# Editing an antibody Fv against a rhodanese domain-containing protein

The target was a rhodanese domain-containing protein from Rhodospirillales.

Target sequence: MLKTLLSGLGLNRSANAMSDQIKTVDAATVMGWLKDGSAVIVDVREPHEHRAGHIPGATLVPLSRFDPACVPDATGKHLVFHCQSGRRCGPASAKMVAGGYTGDIHRLSGGMAAWMAASGPVER

Starting Fv, numbered sequentially along each chain: VH: QITLKESGPTLVKPTQTLTLTCTFSGFSHADGFVKISWIRQPPGKALEWLALIVGLNIRTNNPSLKSRLTVTKDTSKNQVVLTMTNMDPVDTATYYCARLAGPPSLGYWGQGTLVTVSS VL: DIQMTQSPSSLSTSVGDRVTITCRASQGIDNHFAWYQQKPGKAPKLLIYEVSKRQSGVASRFSGSGSGTDFTFTISSLQPEDVATYFCQQHDYGKYTFGQGTKLEIK

Here is the predicted structure of the unmutated complex.
């Protein structure tokens, strides 16, 4: 429905570009990026969730009041969004693209739950 | 390597419009999601945030000044322009442009330009 | 709008002393909080971001802590080159609020 409506209004390019920018990545890949210093991690959960545990070095930018201006510069690095189950990253990613972000946005598959299941390090 | 420089008039009269240009090097608009802020500091006083421009489309002005401020990009010239209308002697300050760094803080600052508003 | 109140407004102490500067926010804020150093005639320099993280190239004697409304900046052993004015700052969703500054001198 949305893609069909956007195509009819001449917006198909923007919708397709947004889809192409948003990638899914697993915990193992993100752990490798953390080890070599090439990840910029954004936690889109709420402050209490962040305080309970987050991926090391993650910047908190809650979806409930998401502001792309608060997302760190990821030039030359991998921008990774995480939430509890992976579902909240979509709306945050869309706001980045709508604001003119042109890089890839990597959604952590399965969010913080999958991270912990893969024994990913946690920072408080 | 990353540098920013403010340019524009150093003296304006009350009611005039101030236009300042921030020219930056060591990065470009094509180098990701560039975030540029304007900040001012009256002599001997605290810093006051004026405006933020993010990427191509996002602009946020300090609400106390929002009707007076316009921020634009010149995408052909690695420049961000601040326009501030109806200048008053209380607007006398050093004006800075700054870029947000890898952390979401003002990590790269221009040297500043003092703008004096007097009749 | 969030107001940031620094204490003290000025401080004079000796080389080697521990320096503590505080900022209080008018309401609870997230961890988007920074400390800057500004020497006369110069632009501010970022020292601490995200409450407690040192910016690259910043000496280990500088540290930050705090949460909610109360934040602290510490110089563990004052050096002569640390004479400056220090500002706290929060940035919440594109809005930046600075403290009024603390002028640090050596007696």

All structures came from modelling, and the effects on binding were predicted from them, not measured.

## Candidate 1

Light-chain R54->L and Y93->E left the modelled interface about as good as that of the starting design, which remained the incumbent. Position 54 made no lasting target contact with either residue. Y93 had hydrogen-bonded to target R65 and lain against R65 and D67, whereas glutamate offered only a backbone hydrogen bond to D67. Light-chain H32 also lost its bond to target L60. The tyrosine's contacts appeared dispensable.

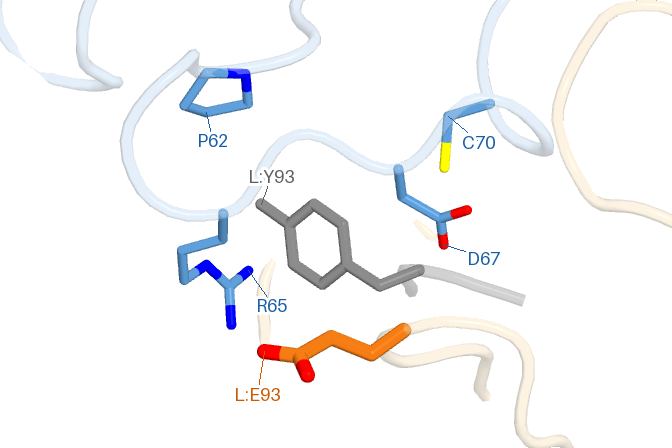
Light-chain Y93->E, with the old side chain gray, the new one orange, and target P62, R65, D67 and C70 blue. These views use one predicted model apiece and draw its polar contacts as dashes; the description keeps to bonds found in a majority of the models.

## Candidate 2

Heavy-chain K35->T and I58->Q were predicted to diminish binding sharply. K35 had rested against target A69 and hydrogen-bonded to the V71 backbone, while I58 had covered target P68 and G99. The candidate could not be placed reliably and was dropped. Threonine lacks lysine's reach and glutamine is more polar than isoleucine, so either edit could have been responsible.

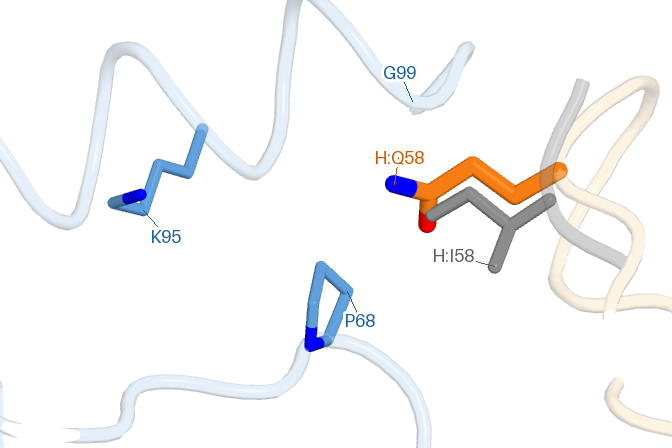
Heavy-chain I58->Q beside target P68, K95 and G99.

## Candidate 3

With heavy-chain T60->R and light-chain H32->F, the modelled interface improved, and both edits were kept. T60 had had no regular partner, but arginine formed a salt bridge with target D67. In CDR-L1, phenylalanine traded histidine's hydrogen bond to the target L60 backbone for packing against T59 and C70. Charge pairing and nonpolar contact were both plausible gains, though their shares could not be separated.

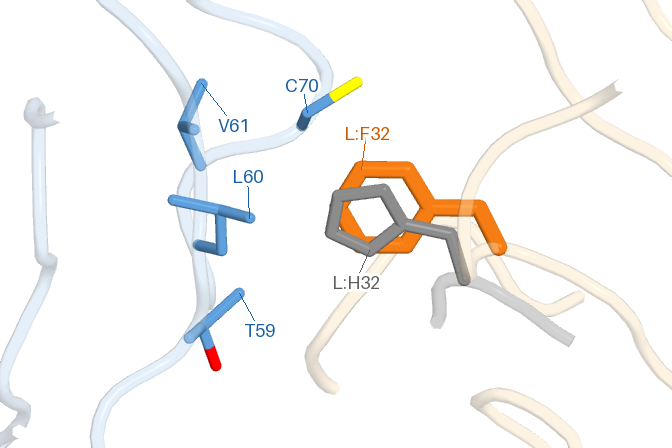
Light-chain H32->F with target T59, L60, V61 and C70.

## Candidate 4

Heavy-chain R99->K and light-chain E50->Y made little difference to predicted binding, so the incumbent stayed. Lysine preserved the salt bridge to target D73, suggesting that either positive residue could serve. E50 had only grazed target T59, while tyrosine lay against it and hydrogen-bonded to the L60 backbone. Those added contacts brought no evident net benefit.

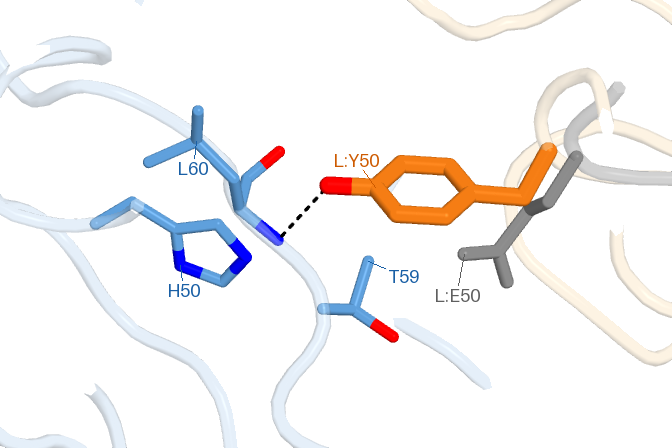
Light-chain E50->Y near target H50, T59 and L60.

## Candidate 5

The modelled interface deteriorated severely under heavy-chain K35->I and light-chain F32->Q, and neither was adopted. No dependable binding arrangement emerged. Isoleucine's side chain could not supply lysine's hydrogen bond to the target V71 backbone, and glutamine was probably a poor substitute for the ring against target T59 and C70. Either change could have mattered.

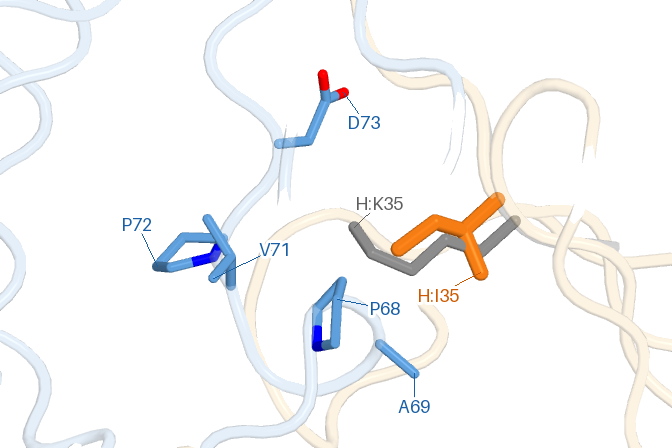
Heavy-chain K35->I with target P68, A69, V71, P72 and D73.

## Candidate 6

Heavy-chain L56->D and light-chain H91->F were predicted to boost binding and joined the incumbent. In CDR-L3, histidine had only brushed target D67 and C70, whereas phenylalanine settled against D67, A69 and C70. Aspartate gave up leucine's packing with target G100, making only faint contact with G99 and G100. Heavy-chain P103 also gained contact with target T59. The more hydrophobic ring seemed the likelier contributor, but it was not tested alone.

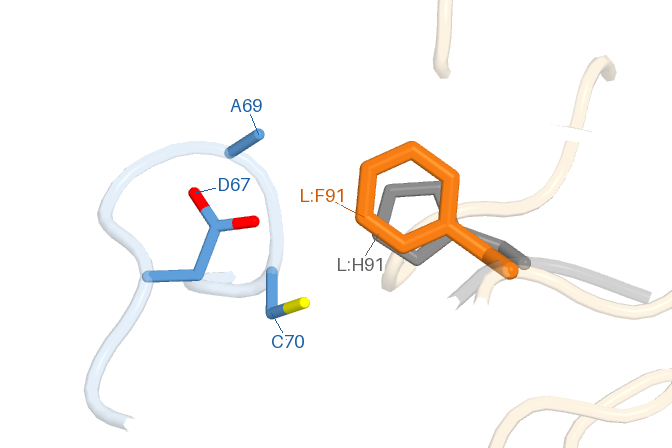
Light-chain H91->F beside target D67, A69 and C70.

## Candidate 7

Pairing heavy-chain K35->I with light-chain F32->H was predicted to diminish binding greatly, leaving the incumbent in place. Lysine had engaged target A69 and V71, and phenylalanine had met C70, but the edited Fv gave no trustworthy complex. Since light-chain H32 had been workable in the starting design, suspicion fell mainly on the lysine replacement.

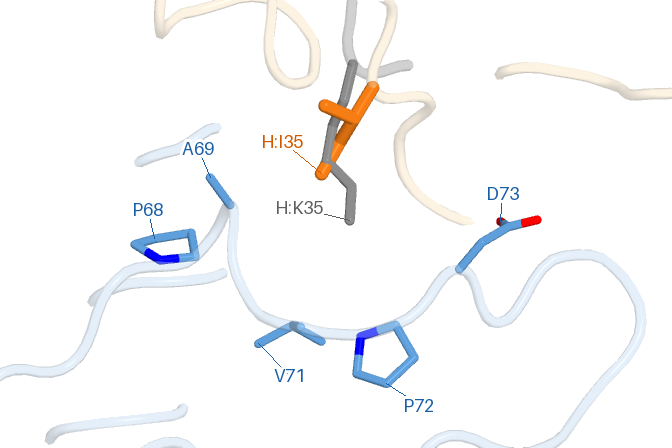
Heavy-chain K35->I among target P68, A69, V71, P72 and D73.

## Candidate 8

Light-chain D92->E, on its own, improved the modelled interface and was carried forward. Aspartate had made no sustained target contact, while glutamate formed a salt bridge with target R65. The extra methylene probably brought the same negative charge within reach. Elsewhere, heavy-chain D56 gained a backbone-to-backbone hydrogen bond with target G99, and heavy-chain P103 lost contact with target T59.

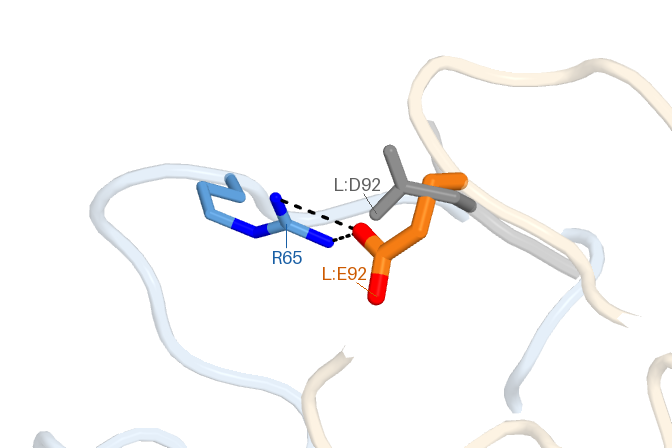
Light-chain D92->E next to target R65.

## Candidate 9

After heavy-chain I58->T and light-chain E50->T, the modelled interface deteriorated, so both were discarded. Neither threonine held a target contact, which removed isoleucine's packing against P68 and G99 and glutamate's glancing touch on T59. Light-chain F91 gained contact with target A69, but light-chain E92 lost its salt bridge and heavy-chain P103 lost target C70. A smaller, more polar residue at heavy-chain 58 may explain part of the decline.

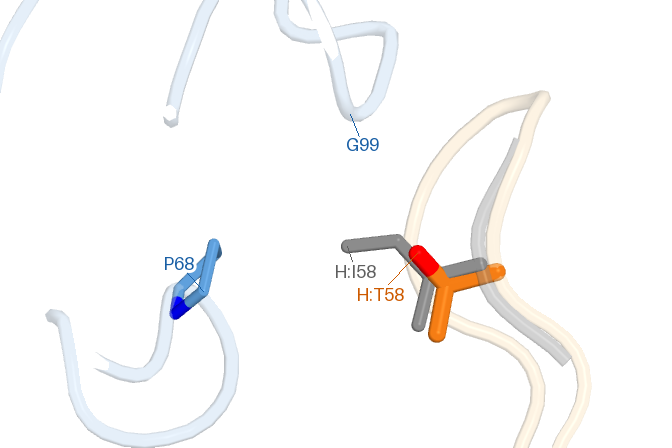
Heavy-chain I58->T beside target P68 and G99.

## Candidate 10

Heavy-chain K35->L alone was predicted to diminish binding and was not kept. Leucine still lay against target A69 but could not hydrogen-bond to the V71 backbone. Other heavy-chain contacts shifted: V34 met target D73, P103 exchanged target C70 for T59, and D56 lost its bond to target G99. This isolated edit suggested that lysine's charged, hydrogen-bonding tip mattered beyond its packing, consistent with the threonine and isoleucine candidates.

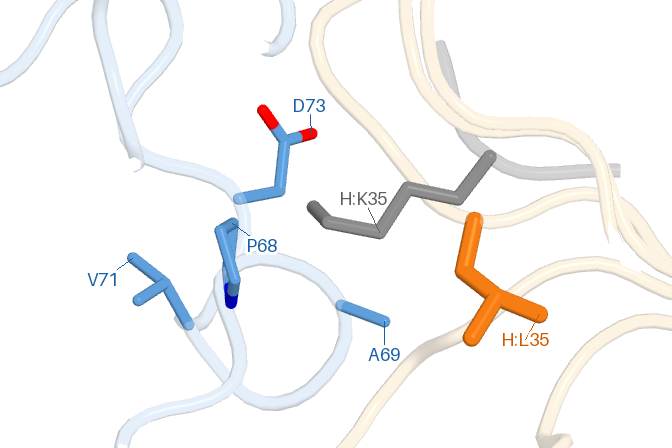
Heavy-chain K35->L with target P68, A69, V71 and D73.

## Candidate 11

Together, heavy-chain A30->K, G102->L and P103->G were predicted to boost binding, giving a new incumbent. Position 30, previously unengaged, now hydrogen-bonded through its backbone to target T102. Heavy-chain 102 had no consistent contact before or after. Glycine replaced proline's packing against target C70 and P72 with faint contacts along A69 to P72.

Elsewhere in the heavy chain, G32 gained a backbone bond to target T102, K35 bonded to the target A69 backbone, and D56 settled against target G99 as N57 and I58 lost it. Removing a rigid proline may have let the loops reseat, but no edit could be credited individually.

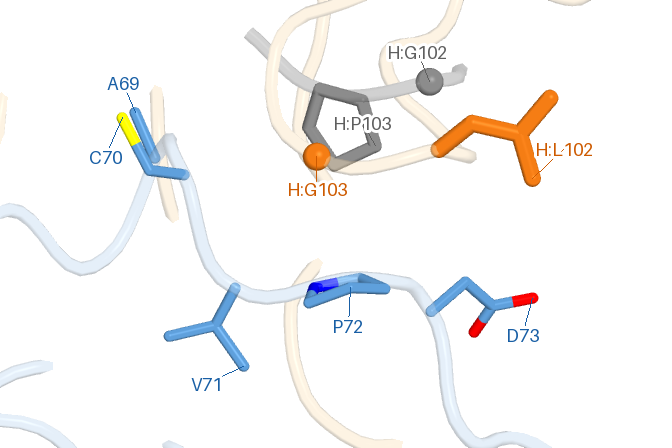
Heavy-chain P103->G and G102->L along target A69 to D73.

## Candidate 12

Predicted binding held roughly level with heavy-chain D31->N and light-chain Q55->N, and the incumbent stood. D31 had skimmed target T75 and T102, whereas asparagine leaned on Y101 and made backbone hydrogen bonds with T102. Light-chain 55 remained unengaged. Light-chain K53 lost its bond to the target G57 backbone, which may have offset any gain.

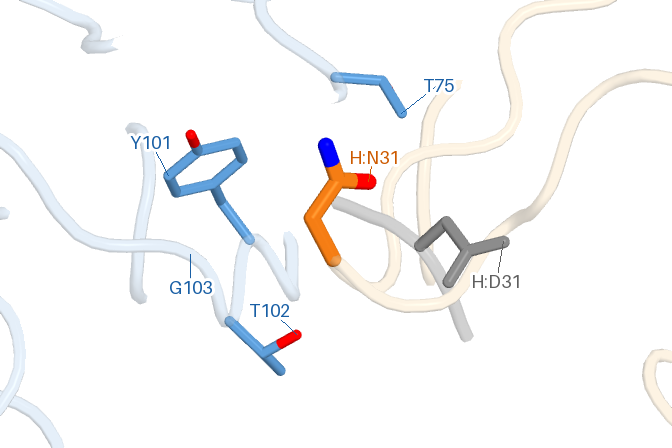
Heavy-chain D31->N near target T75, Y101, T102 and G103.

## Candidate 13

Heavy-chain G32->I, K35->E and A101->R made the modelled interface deteriorate drastically and were rejected. The original residues had all formed hydrogen bonds: G32 with target T102, K35 with target A69 and V71, and A101 with target D73. The new placement was too uncertain to interpret. Glutamate would be expected to suit backbone carbonyls poorly, though added bulk at the other positions could also have interfered.

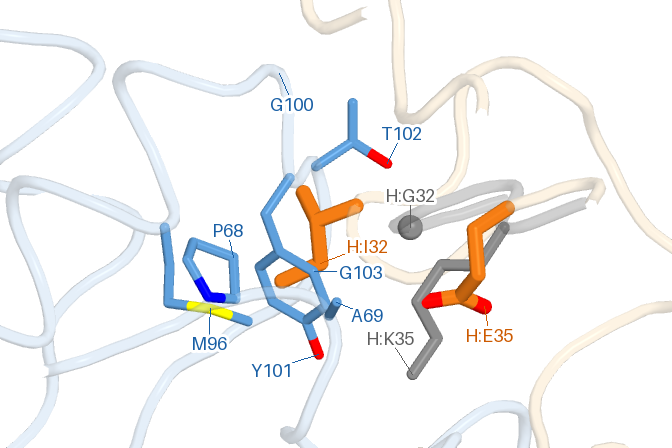
Heavy-chain G32->I and K35->E, laid onto the earlier design's pose, near target P68, A69, M96 and G100 to G103.

## Candidate 14

The combination of heavy-chain I58->M and light-chain F91->L was predicted to diminish binding and was set aside. Methionine retained contact with target P68 and added G99. Leucine, however, scarcely reached target C70, where phenylalanine had covered both A69 and C70. Heavy-chain K30 and G32 also lost their bonds to target T102, and heavy-chain D56 its packing with target G99. Loss of the ring was a plausible but unproven cause.

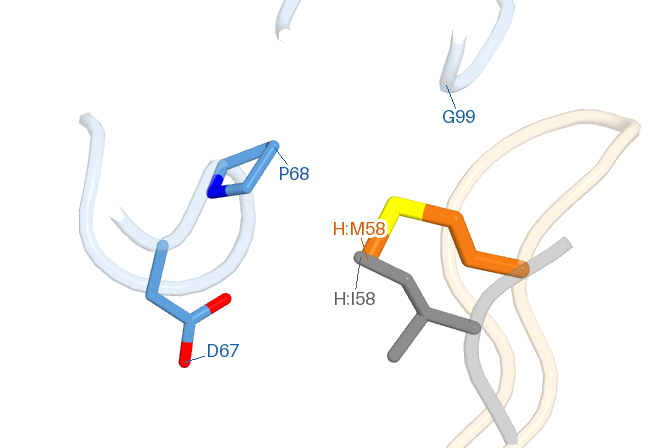
Heavy-chain I58->M beside target D67, P68 and G99.

## Candidate 15

With heavy-chain D31->N and light-chain K53->R, the modelled interface fared about the same, so neither was retained. Asparagine again replaced marginal contacts with packing against target Y101 and backbone bonds to T102. Arginine kept lysine's bond to the target G57 backbone, lay against that residue and bonded to the A58 backbone. In a possible trade-off, heavy-chain G32 lost its bond to target T102 and heavy-chain D56 its packing with target G99.

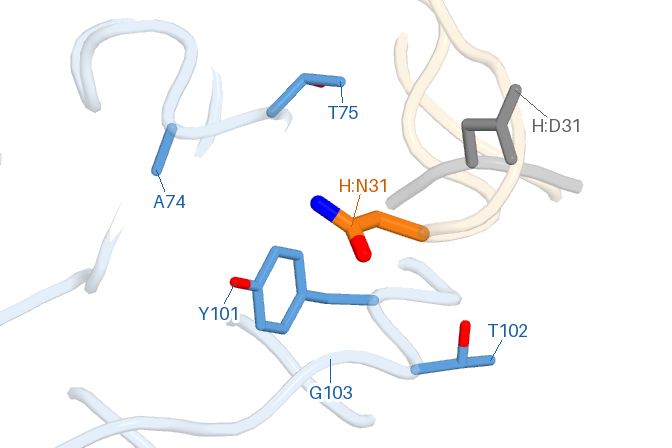
Heavy-chain D31->N with target A74, T75 and Y101 to G103.

## Candidate 16

Heavy-chain H29->L and light-chain K53->R left predicted binding essentially unchanged, and the incumbent remained. Neither residue at position 29 engaged the target consistently. Arginine rested against target G57 and hydrogen-bonded to the A58 backbone, where lysine had bonded to G57. Heavy-chain N57 and I58 took over packing with target G99 from D56, while heavy-chain K30 and G32 lost their bonds to target T102. Those bonds therefore seemed inessential.

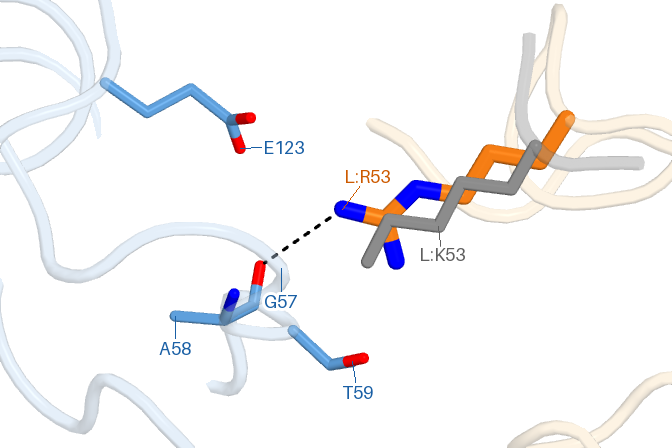
Light-chain K53->R near target G57, A58, T59 and E123.

## Candidate 17

Heavy-chain R99->E and G103->I were predicted to diminish binding steeply, and both were dropped. R99 had formed a salt bridge with target D73, and G103 had lightly touched target A69 to P72. No credible complex was obtained. Glutamate could have repelled D73, and a branched side chain in place of glycine could have crowded the neighbouring target residues.

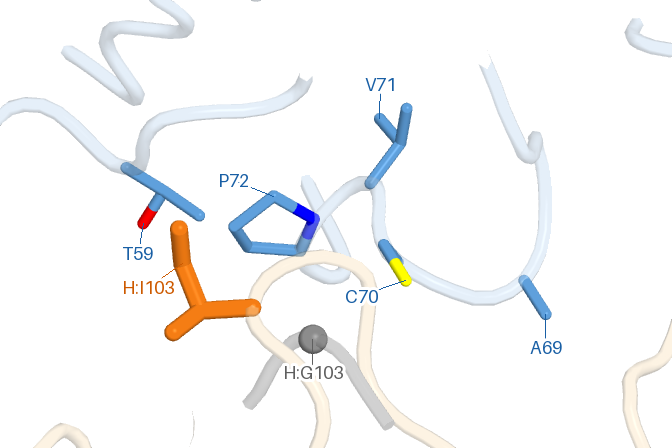
Heavy-chain G103->I, laid onto the earlier design's pose, with target T59 and A69 to P72.

## The final design and what the predictions favor

Candidate 11 was the best overall, with far better predicted binding than the start. It carried heavy-chain A30->K, L56->D, T60->R, G102->L and P103->G, plus light-chain H32->F, H91->F and D92->E.

Final sequence: VH: QITLKESGPTLVKPTQTLTLTCTFSGFSHKDGFVKISWIRQPPGKALEWLALIVGDNIRRNNPSLKSRLTVTKDTSKNQVVLTMTNMDPVDTATYYCARLALGPSLGYWGQGTLVTVSS VL: DIQMTQSPSSLSTSVGDRVTITCRASQGIDNFFAWYQQKPGKAPKLLIYEVSKRQSGVASRFSGSGSGTDFTFTISSLQPEDVATYFCQQFEYGKYTFGQGTKLEIK

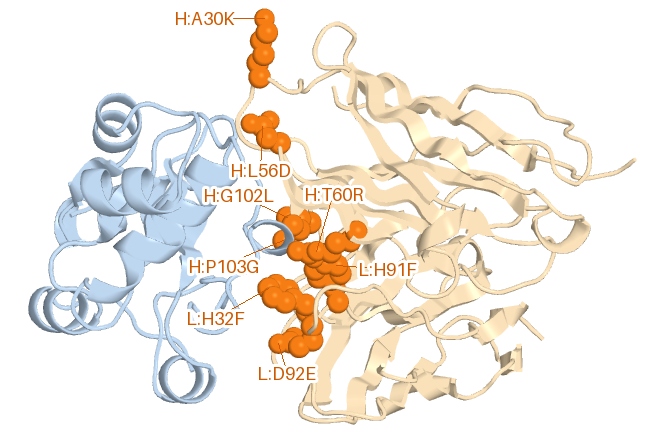
The final complex, with the target pale blue, the binder pale orange and side chains that differ from the start shown as orange spheres.

The predictions favor nonpolar cover over target P68, A69 and C70. Phenylalanines at light-chain 32 and 91 supplied it alongside heavy-chain V54, I58 and P104. Heavy-chain F33, which was never edited, spanned target P68, M96 and G99 to Y101.

Around that patch, they favor complementary charges with enough reach: light-chain E92 and D30 for target R65, heavy-chain R60 for target D67, and arginine or lysine at heavy-chain 99 for target D73. Heavy-chain 35 is best left as lysine, donating hydrogen bonds to the target backbone, since every candidate that replaced it fared worse. Only that lysine and light-chain E92 were tested by single edits, so the other preferences are less certain.

Extra contacts from heavy-chain 31 or light-chain 50 and 53 brought no clear predicted gain. The models argue against acidic residues at heavy-chain 35 or 99, polar residues at heavy-chain 58 and removal of the light-chain 32 and 91 phenylalanines, and more tentatively against bulk at heavy-chain G32 or G103.